The surface covered by this minibinder, on rodent Cilia- and flagella-associated protein 251, was a set of strands bearing mostly nonpolar side chains, bordered by loops with charged and aromatic residues.

Target sequence: MTWSFGWNSSLPVYYLRDQNHRVLLYVCAHTAVIYDVFRNTQYHLQGHPNVISCLCVSADRRWIATADKGPACLIIIWDSFTGIPVHTIFDSCPEGNGIRAIAITHDAKYLATISDAEIQKVCIWKWTLAVETPACTLELPKEYGFQ

Starting binder, 77 residues: SREDALKEIYEIFVAQYNLARRNNGISIDSFLDIFRDYAKKKGLIPDDDDDYFVFEDEDGNRFYVSFDELREVLRRQ

A model of the two together, with the target as the first chain:
């Protein structure tokens, strides 16, 4: 059993279940970790080729979305109960810089992402479809960019 | 229904705006100005009424969306 110690404290930590089933989600470098406090077990969400830069969880805590920063960056959506990836968006930032921010809509139908690039794009993905391109892309003027 | 489709369209723009607001500090007015410029470039604004834009879904269905109504939806966030 591989055990990860420490976590990226600049990223959020989520409770995935209710107070009677304390299950935590946090990031350790390239891996997201689902930690079951009661069982004292870790399950590792592995698949990112680069360090995970952002993550979010759907309102019902069913879906986990993770994104990374670097070449060949990915967005991966995981089932929080099984830890199995259900969708992967390849080439999510063609500039090769990765994803800086991610959110999922309340109904979990869409992901919103902001690229980590000099000229940032705010993209909407209908991730439940097998798509390679965003449903909507908005390019931000440089004066609104953040490095 | 048409009402359900508009609600879904609004959720898309709310998600896009909220993320840009949180990460980049963009105001509602700036967000809508940026989107209006995009929509003009893509030919999505009707020639005879510039308060609307056309949204096309994955199935090719087209919806007329009011900028004024979208502004009010974003303000309620």
């Amino acid at each position: 059993m591989t055990w990860s110690f420490g976590w990226n404290s600049s990223l959020p930590v989520y409770y995935l279940r209710d107070q009677n089933h304390r299950v935590l989600l946090y990031v350790c470098a390239h891996t997201a970790v689902i930690y079951d406090v009661f069982r004292n077990t870790q399950y590792h969400l592995q698949g990112h080729p680069n360090v995970i830069s952002c993550l979010c969880v759907s309102a019902d805590r069913r879906w986990i979305a993770t994104a990374d920063k670097g070449p060949a960056c990915l967005i991966i959506i995981w089932d929080s109960f099984t830890g199995i990836p259900v969708h992967t968006i390849f080439d999510s930032c063609p500039e090769g810089n990765g994803i800086r921010a991610i959110a999922i809509t309340h109904d979990a139908k869409y992901l919103a992402t902001i690229s980590d690039a000099e000229i940032q794009k705010v993209c909407i993905w209908k991730w439940t479809l097998a798509v390679e391109t965003p449903a909507c892309t908005l390019e931000l003027p440089k004066e609104y960019g953040f490095q | 229904s048409r009402e359900d489709a508009l609600k879904e369209i609004y959720e898309i723009f709310v998600a896009q705006y909220n993320l840009a607001r949180r990460n980049n500090g963009i105001s509602i007015d700036s967000f809508l100005d940026i989107f209006r410029d995009y929509a003009k470039k893509k030919g999505l604004i009707p020639d005879d009424d510039d308060d609307y834009f056309v949204f096309e879904d994955e199935d090719g269905n087209r919806f007329y969306v009011s900028f004024d109504e979208l502004r009010e939806v974003l303000r309620r966030q």

The binder's first helix lay across the target from K109 and Y110, over A112, I114, V122 and I124, to Q120. Its second helix faced target L138, P141 and Y144. Each mutant was made from the working design, the best found up to that point, and compared with it. All structures were modeled, and every verdict on binding is a prediction from the computed interface, not a measurement.

## Mutant 1: E11->R + R22->Y

Binder E11 sat near the like charge of target D107, and binder R22 grazed target A103, both from the first helix. The calculation strongly disfavored the pair and gave no reliable pose. Arginine might have been expected to complement D107, so the starting contacts did not explain the loss, and neither substitution could be blamed alone.

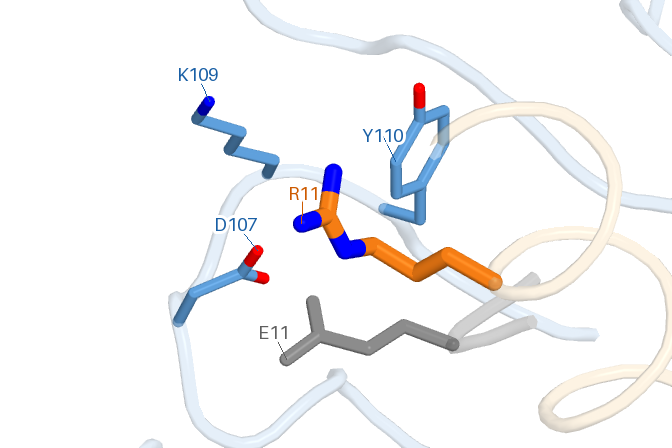
E11->R beside target D107, K109 and Y110, with the old side chain in gray, the new one in orange and target residues in blue. These views use one predicted model apiece and draw its polar contacts as dashes; the text goes by what most predictions agree on, which may be fewer bonds.

## Mutant 2: E8->W

Binder E8, early in the first helix, formed a salt bridge with target K109 and both hydrogen-bonded to and packed against target Y110. Tryptophan was predicted to be severely damaging, and the binder could not be placed with confidence. A bulky, neutral ring cannot pair with lysine as a carboxylate does, which probably cost a polar anchor.

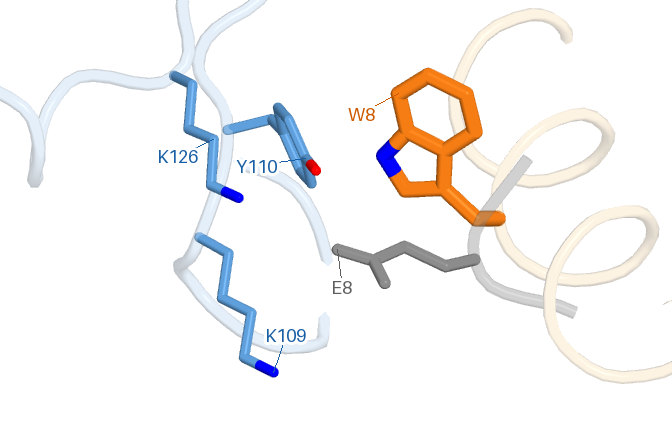
E8->W with target K109, Y110 and K126.

## Mutant 3: I34->E

In the second helix, binder I34 rested against target P141 and Y144. Glutamate was disfavored by the calculation, and the pose became uncertain. Proline and tyrosine rings suit a hydrocarbon partner, whereas a carboxylate would likely lose water there without finding a compensating charge.

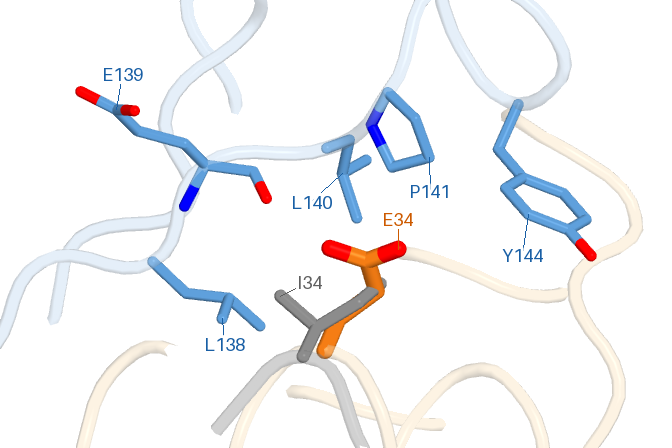
I34->E with target L138, E139, L140, P141 and Y144.

## Mutant 4: Y38->L

Binder Y38, farther along the second helix, packed against target L138. The prediction for leucine was heavily damaging, with no dependable model of the complex. Nonpolar character was apparently not enough, and the reach or flat face of the ring may have been needed.

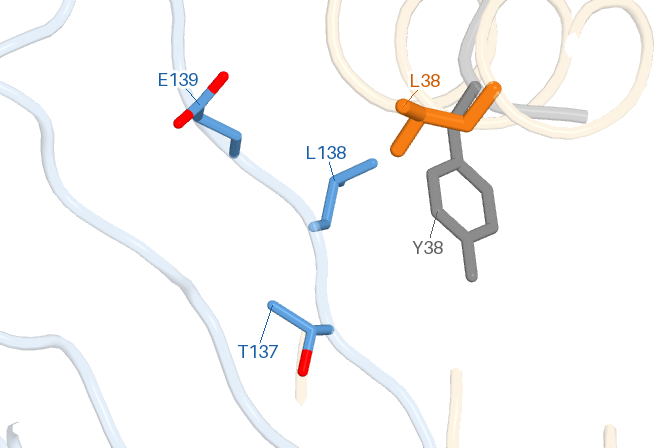
Y38->L laid onto the earlier design's pose, with target T137, L138 and E139.

## Mutant 5: Q16->N

From the middle of the first helix, binder Q16 hydrogen-bonded to the backbone of target V122 and packed against target V122, I124 and L138. The calculation sharply disfavored asparagine and settled on no convincing pose. The amide was retained on a side chain one carbon shorter, plausibly too short and polar to fill this hydrophobic patch.

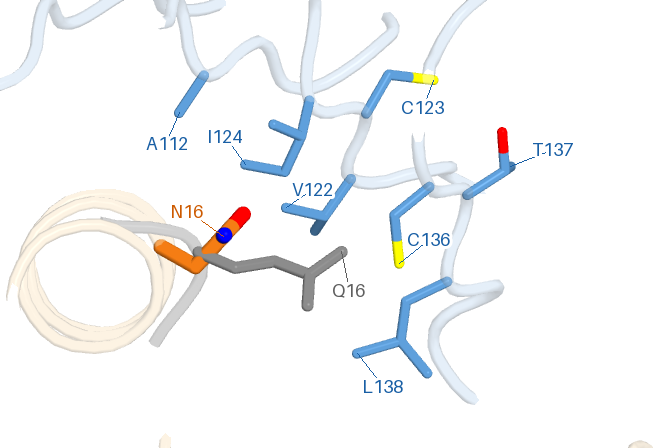
Q16->N with nearby target residues, including V122, I124 and L138.

## Mutant 6: L19->I + N24->K

Binder L19 nestled among target A101, I102, A112, T113 and I114. Binder N24, at the end of the first helix, hydrogen-bonded to target Q120 and the Y144 backbone and touched target L140. Together the substitutions were predicted to be very damaging, leaving the placement in doubt. Isoleucine's branch near the backbone may have fitted poorly, or lysine may have failed to replace the amide's bonds.

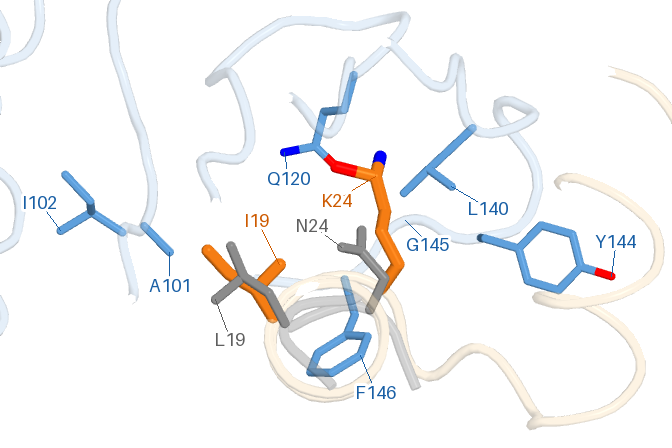
L19->I + N24->K with target residues including A101, I102, Q120, L140 and Y144.

## Mutant 7: A20->K + R22->H

In the first helix, binder A20 made glancing contact with target I114 and V122, as did binder R22 with target A103. This mutant was disfavored by a wide margin and lacked a trustworthy pose. Lysine could have crowded a charge against nonpolar side chains. However, R22 had also been replaced in the first mutant, so its loss remained a possible cause.

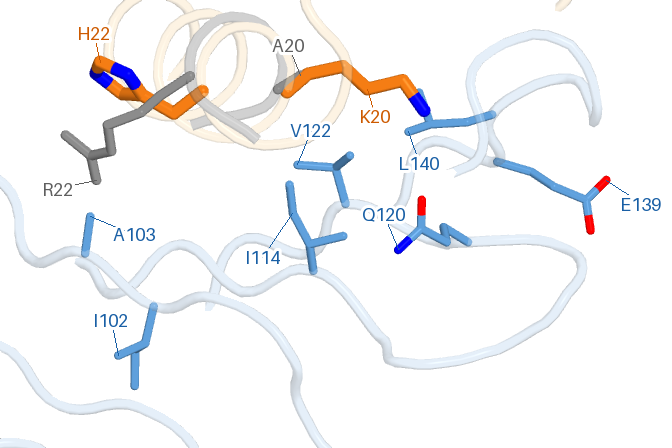
A20->K + R22->H laid onto the earlier design's pose, with target residues including A103, I114 and V122.

## Mutant 8: I12->V

Binder I12, in the first helix, packed against target Y110 and I124. Valine was predicted to be highly advantageous, and this mutant became the working design. V12 kept the same partners, while binder E11 gained a hydrogen bond to the backbone of target D107. Removing a methyl group may have let the helix settle more comfortably, although the contacts hardly accounted for so large a gain.

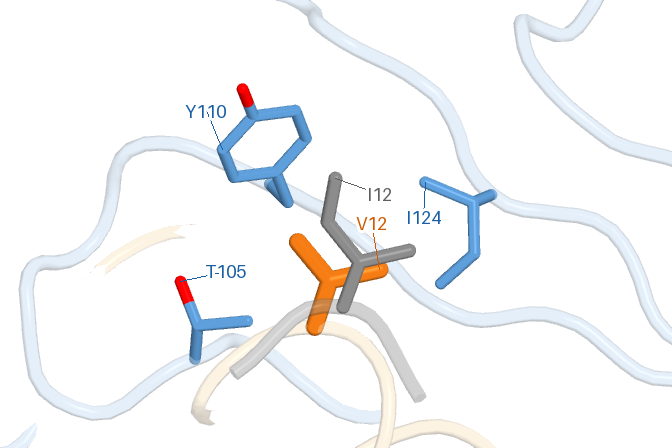
I12->V with target T105, Y110 and I124.

## Mutant 9: L19->Y

Binder L19 occupied the patch around target A101, A112 and I114. The calculation strongly disfavored tyrosine, for which no credible pose emerged. Small target side chains formed what was probably a shallow recess, suited to leucine but not to a long, rigid ring with a polar tip.

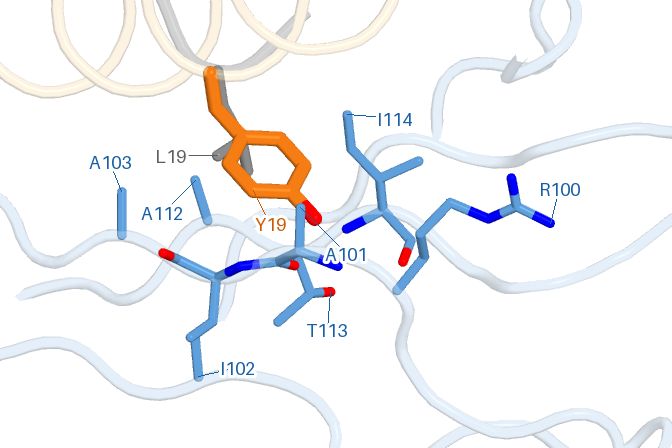
L19->Y laid onto the earlier design's pose, with target residues including A101, I102, A112, T113 and I114.

## Mutant 10: F31->L

Binder F31 met target L138 from the second helix. Leucine was predicted to do major damage, and the modeled placement was unreliable. As at binder position 38, a smaller aliphatic group did not stand in for a ring. It may have left a gap against L138 or loosened the packing between the binder's helices.

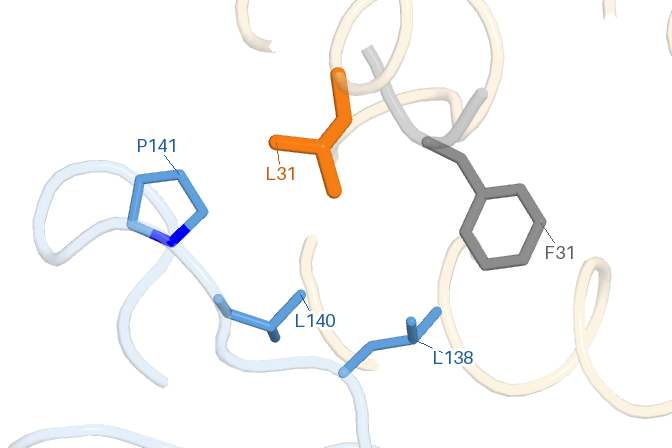
F31->L laid onto the earlier design's pose, with target L138, L140 and P141.

## Mutant 11: A15->K + F35->L

Binder A15, in the first helix, lay against target T105, and binder F35, in the second, against target L138. The combination was heavily disfavored by the calculation, with no secure pose. Lysine may have been too large for the space alanine filled, and the loss of another ring beside L138 offered an equally plausible cause.

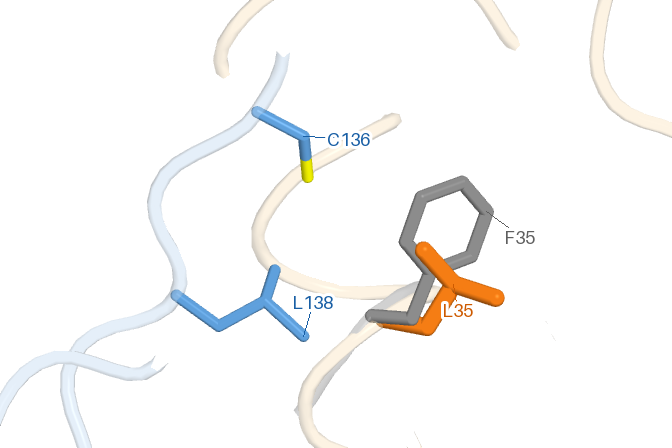
F35->L laid onto the earlier design's pose, with target C136 and L138.

## Mutant 12: E11->D

Binder E11 now touched target D107 and hydrogen-bonded to its backbone, despite their like charges. Aspartate was predicted to be tolerated, with no real gain, and was not adopted. D11 gave up the bond and the packing but stayed near the negative charge. That bond therefore seemed to matter little, and was unlikely to explain the benefit of V12.

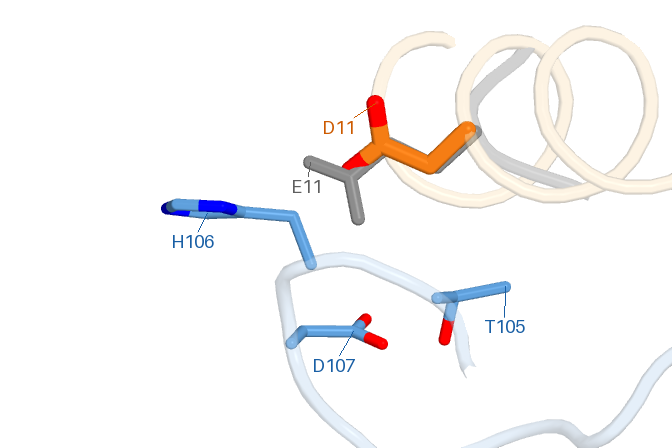
E11->D with target T105, H106 and D107.

## Mutant 13: E11->D + N24->P

Binder E11 lay against target D107, while binder N24 bonded to target Q120 and the Y144 backbone and packed against target L140 and Y144. The predicted effect was severely damaging, and no firm pose was found. Since D11 alone had been tolerated, proline was the likely cause. It cannot donate hydrogen bonds and may have distorted the end of the helix.

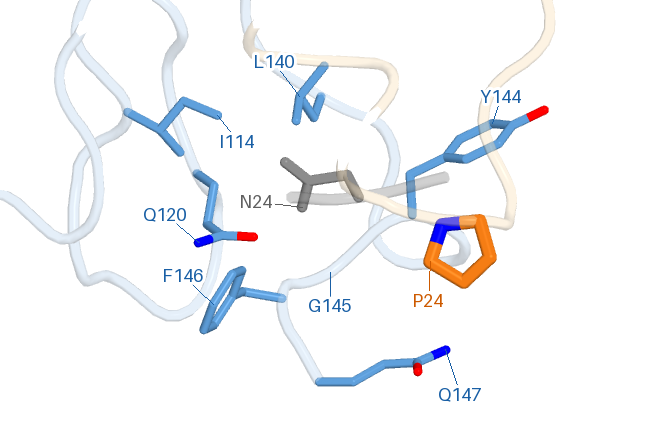
N24->P laid onto the earlier design's pose, with target residues including Q120, L140 and Y144.

## Mutant 14: N24->R

Binder N24 bridged target Q120 and the loop containing L140 and Y144. Arginine was favored by the calculation and joined V12 in the working design. R24 kept the bonds to target Q120 and the Y144 backbone, packed against Q120 and L140, and added a bond to the P141 backbone. Its own backbone also bonded to that of target F146. A long side chain ending in several hydrogen-bond donors appeared well matched to the loop's carbonyl groups.

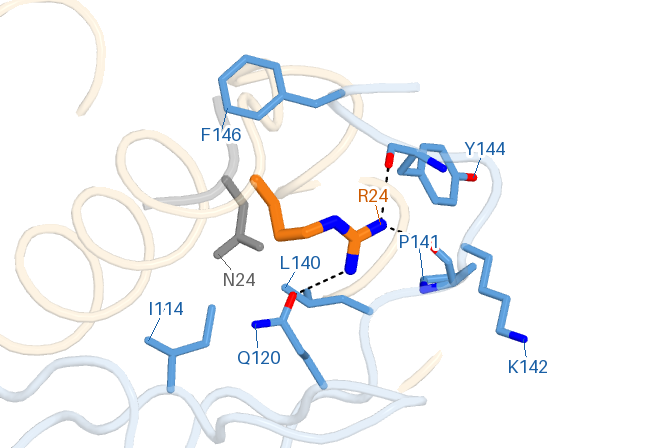
N24->R with target residues including Q120, L140, P141, Y144 and F146.

## Mutant 15: E11->D + Q16->M

Binder E11 touched target H106 and bonded to the D107 backbone. Binder Q16 bonded to the backbone of target V122 amid V122, I124 and L138. The pair was predicted to be advantageous, and both substitutions were carried forward.

D11 only brushed target T105 and H106 and was no longer close to the charge of D107. M16 lost the hydrogen bond but kept the packing, as might suit a long, flexible, nonpolar side chain in this patch. The earlier neutrality of D11 pointed toward methionine, but M16 was never tested alone, so the gain belonged to the pair.

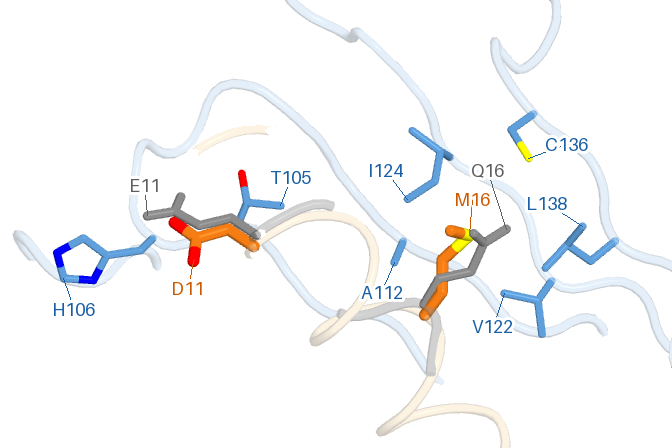
Q16->M + E11->D with target residues including T105, H106, V122, I124 and L138.

## Mutant 16: G25->I

Binder G25, in the loop after the first helix, skimmed target G145 and F146. The calculation was indifferent to isoleucine, so glycine stayed. I25 packed against target G145 and made a backbone hydrogen bond with it. Binder R21 and N23 gained bonds through their backbones to target Q147, and binder R24 bonded to the target K142 backbone but lost its packing on Q120. These additions at the rim may have been offset by that loss or by backbone strain.

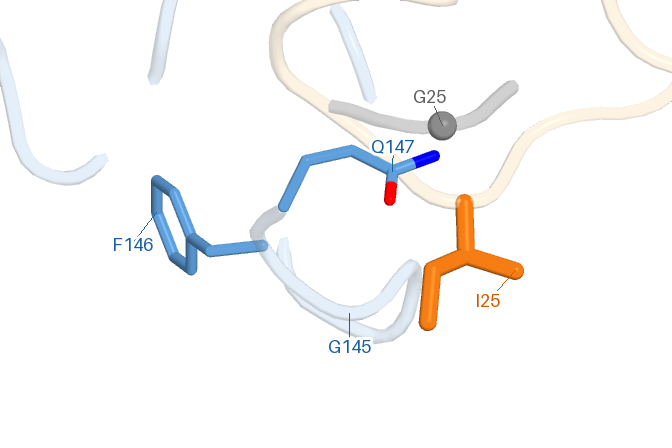
G25->I with target G145, F146 and Q147.

## Mutant 17: E58->Q

Binder E58, in a later loop, made only faint contact with target K126 and L129. Glutamine was predicted to be tolerated, without benefit, and the working design was unchanged. Q58 grazed the same residues and target Y110. The charge at this peripheral position seemed unimportant, even near a lysine.

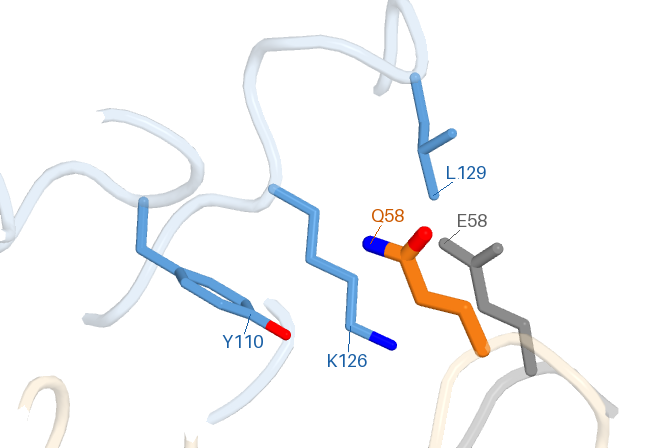
E58->Q with target Y110, K126 and L129.

## Mutant 18: L19->E + R24->V

Binder L19 packed against target A101, A112, T113 and I114, while binder R24 tied target Q120 to the backbone of the P141 to F146 loop. The calculation strongly disfavored this mutant and could not position it reliably. Glutamate would put a charge in a largely nonpolar recess, and valine could make none of arginine's side-chain bonds. Either might have been enough.

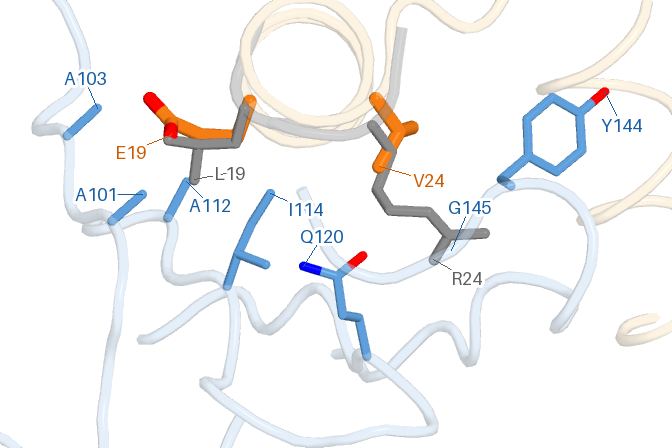
L19->E + R24->V with target residues including A101, A112, I114, Q120 and Y144.

## Mutant 19: M16->I + N23->I

Binder M16 lay against target V122, I124 and L138, and binder N23, late in the first helix, against target R100 and I114. The two isoleucines were predicted to be damaging and were not kept. I16 no longer reached target L138, while I23 added contact with target A101. Binder L19 exchanged target I114 for A103, and binder Y38 lost contact with target T137. Shorter reach at position 16 was a plausible cause, though either branched residue could have shifted the helix.

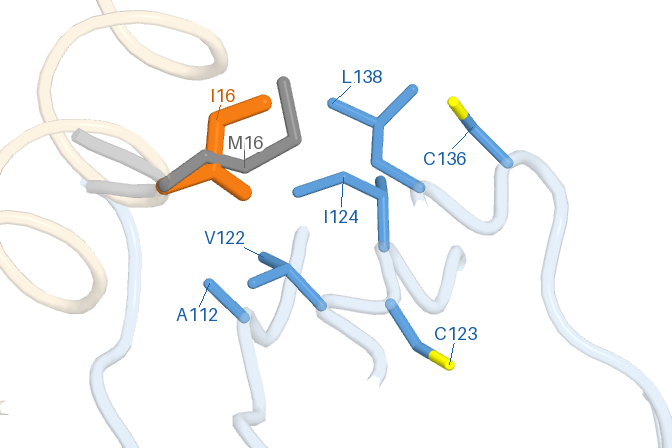
M16->I with target residues including V122, I124 and L138.

## The resulting design and the target's preferences

The best design overall was mutant 15, carrying E11->D + I12->V + Q16->M + N24->R. The calculation favored it greatly over the start, and its interface was modeled with confidence.

Final binder: SREDALKEIYDVFVAMYNLARRNRGISIDSFLDIFRDYAKKKGLIPDDDDDYFVFEDEDGNRFYVSFDELREVLRRQ

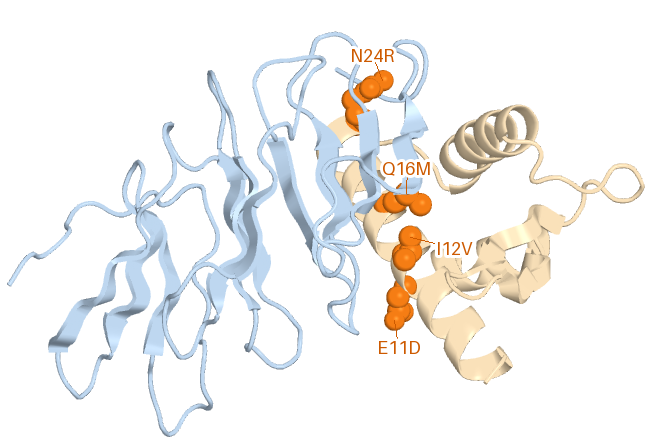
The whole final complex, with the target in pale blue, the binder in pale orange and the side chains that differ from the start as orange spheres.

Along the binder's first helix, the predictions favored closely fitted nonpolar side chains: valine at 12 against target Y110 and I124, leucine at 19 by target A101, A112 and I114, and a long residue at 16 spanning target V122, I124 and L138, with methionine favored in company with D11. Polar anchors flanked them, with glutamate at 8 for target K109 and Y110, and arginine at 24 for target Q120 and the nearby loop backbone.

On the second helix, the predictions favored rings at binder positions 31 and 38 around target L138, possibly also at 35, and a hydrophobic residue at 34 against target P141 and Y144. Binder positions 11, 25 and 58 accepted the single substitutions tried there without predicted benefit.

The predictions argued against tryptophan at binder position 8, a shorter side chain at 16, tyrosine at 19, proline at 24, a negative charge at 34 and leucine in place of the rings at 31 and 38. Lysine at 15 or 20 and replacement of R22 were suspect only as members of disfavored pairs.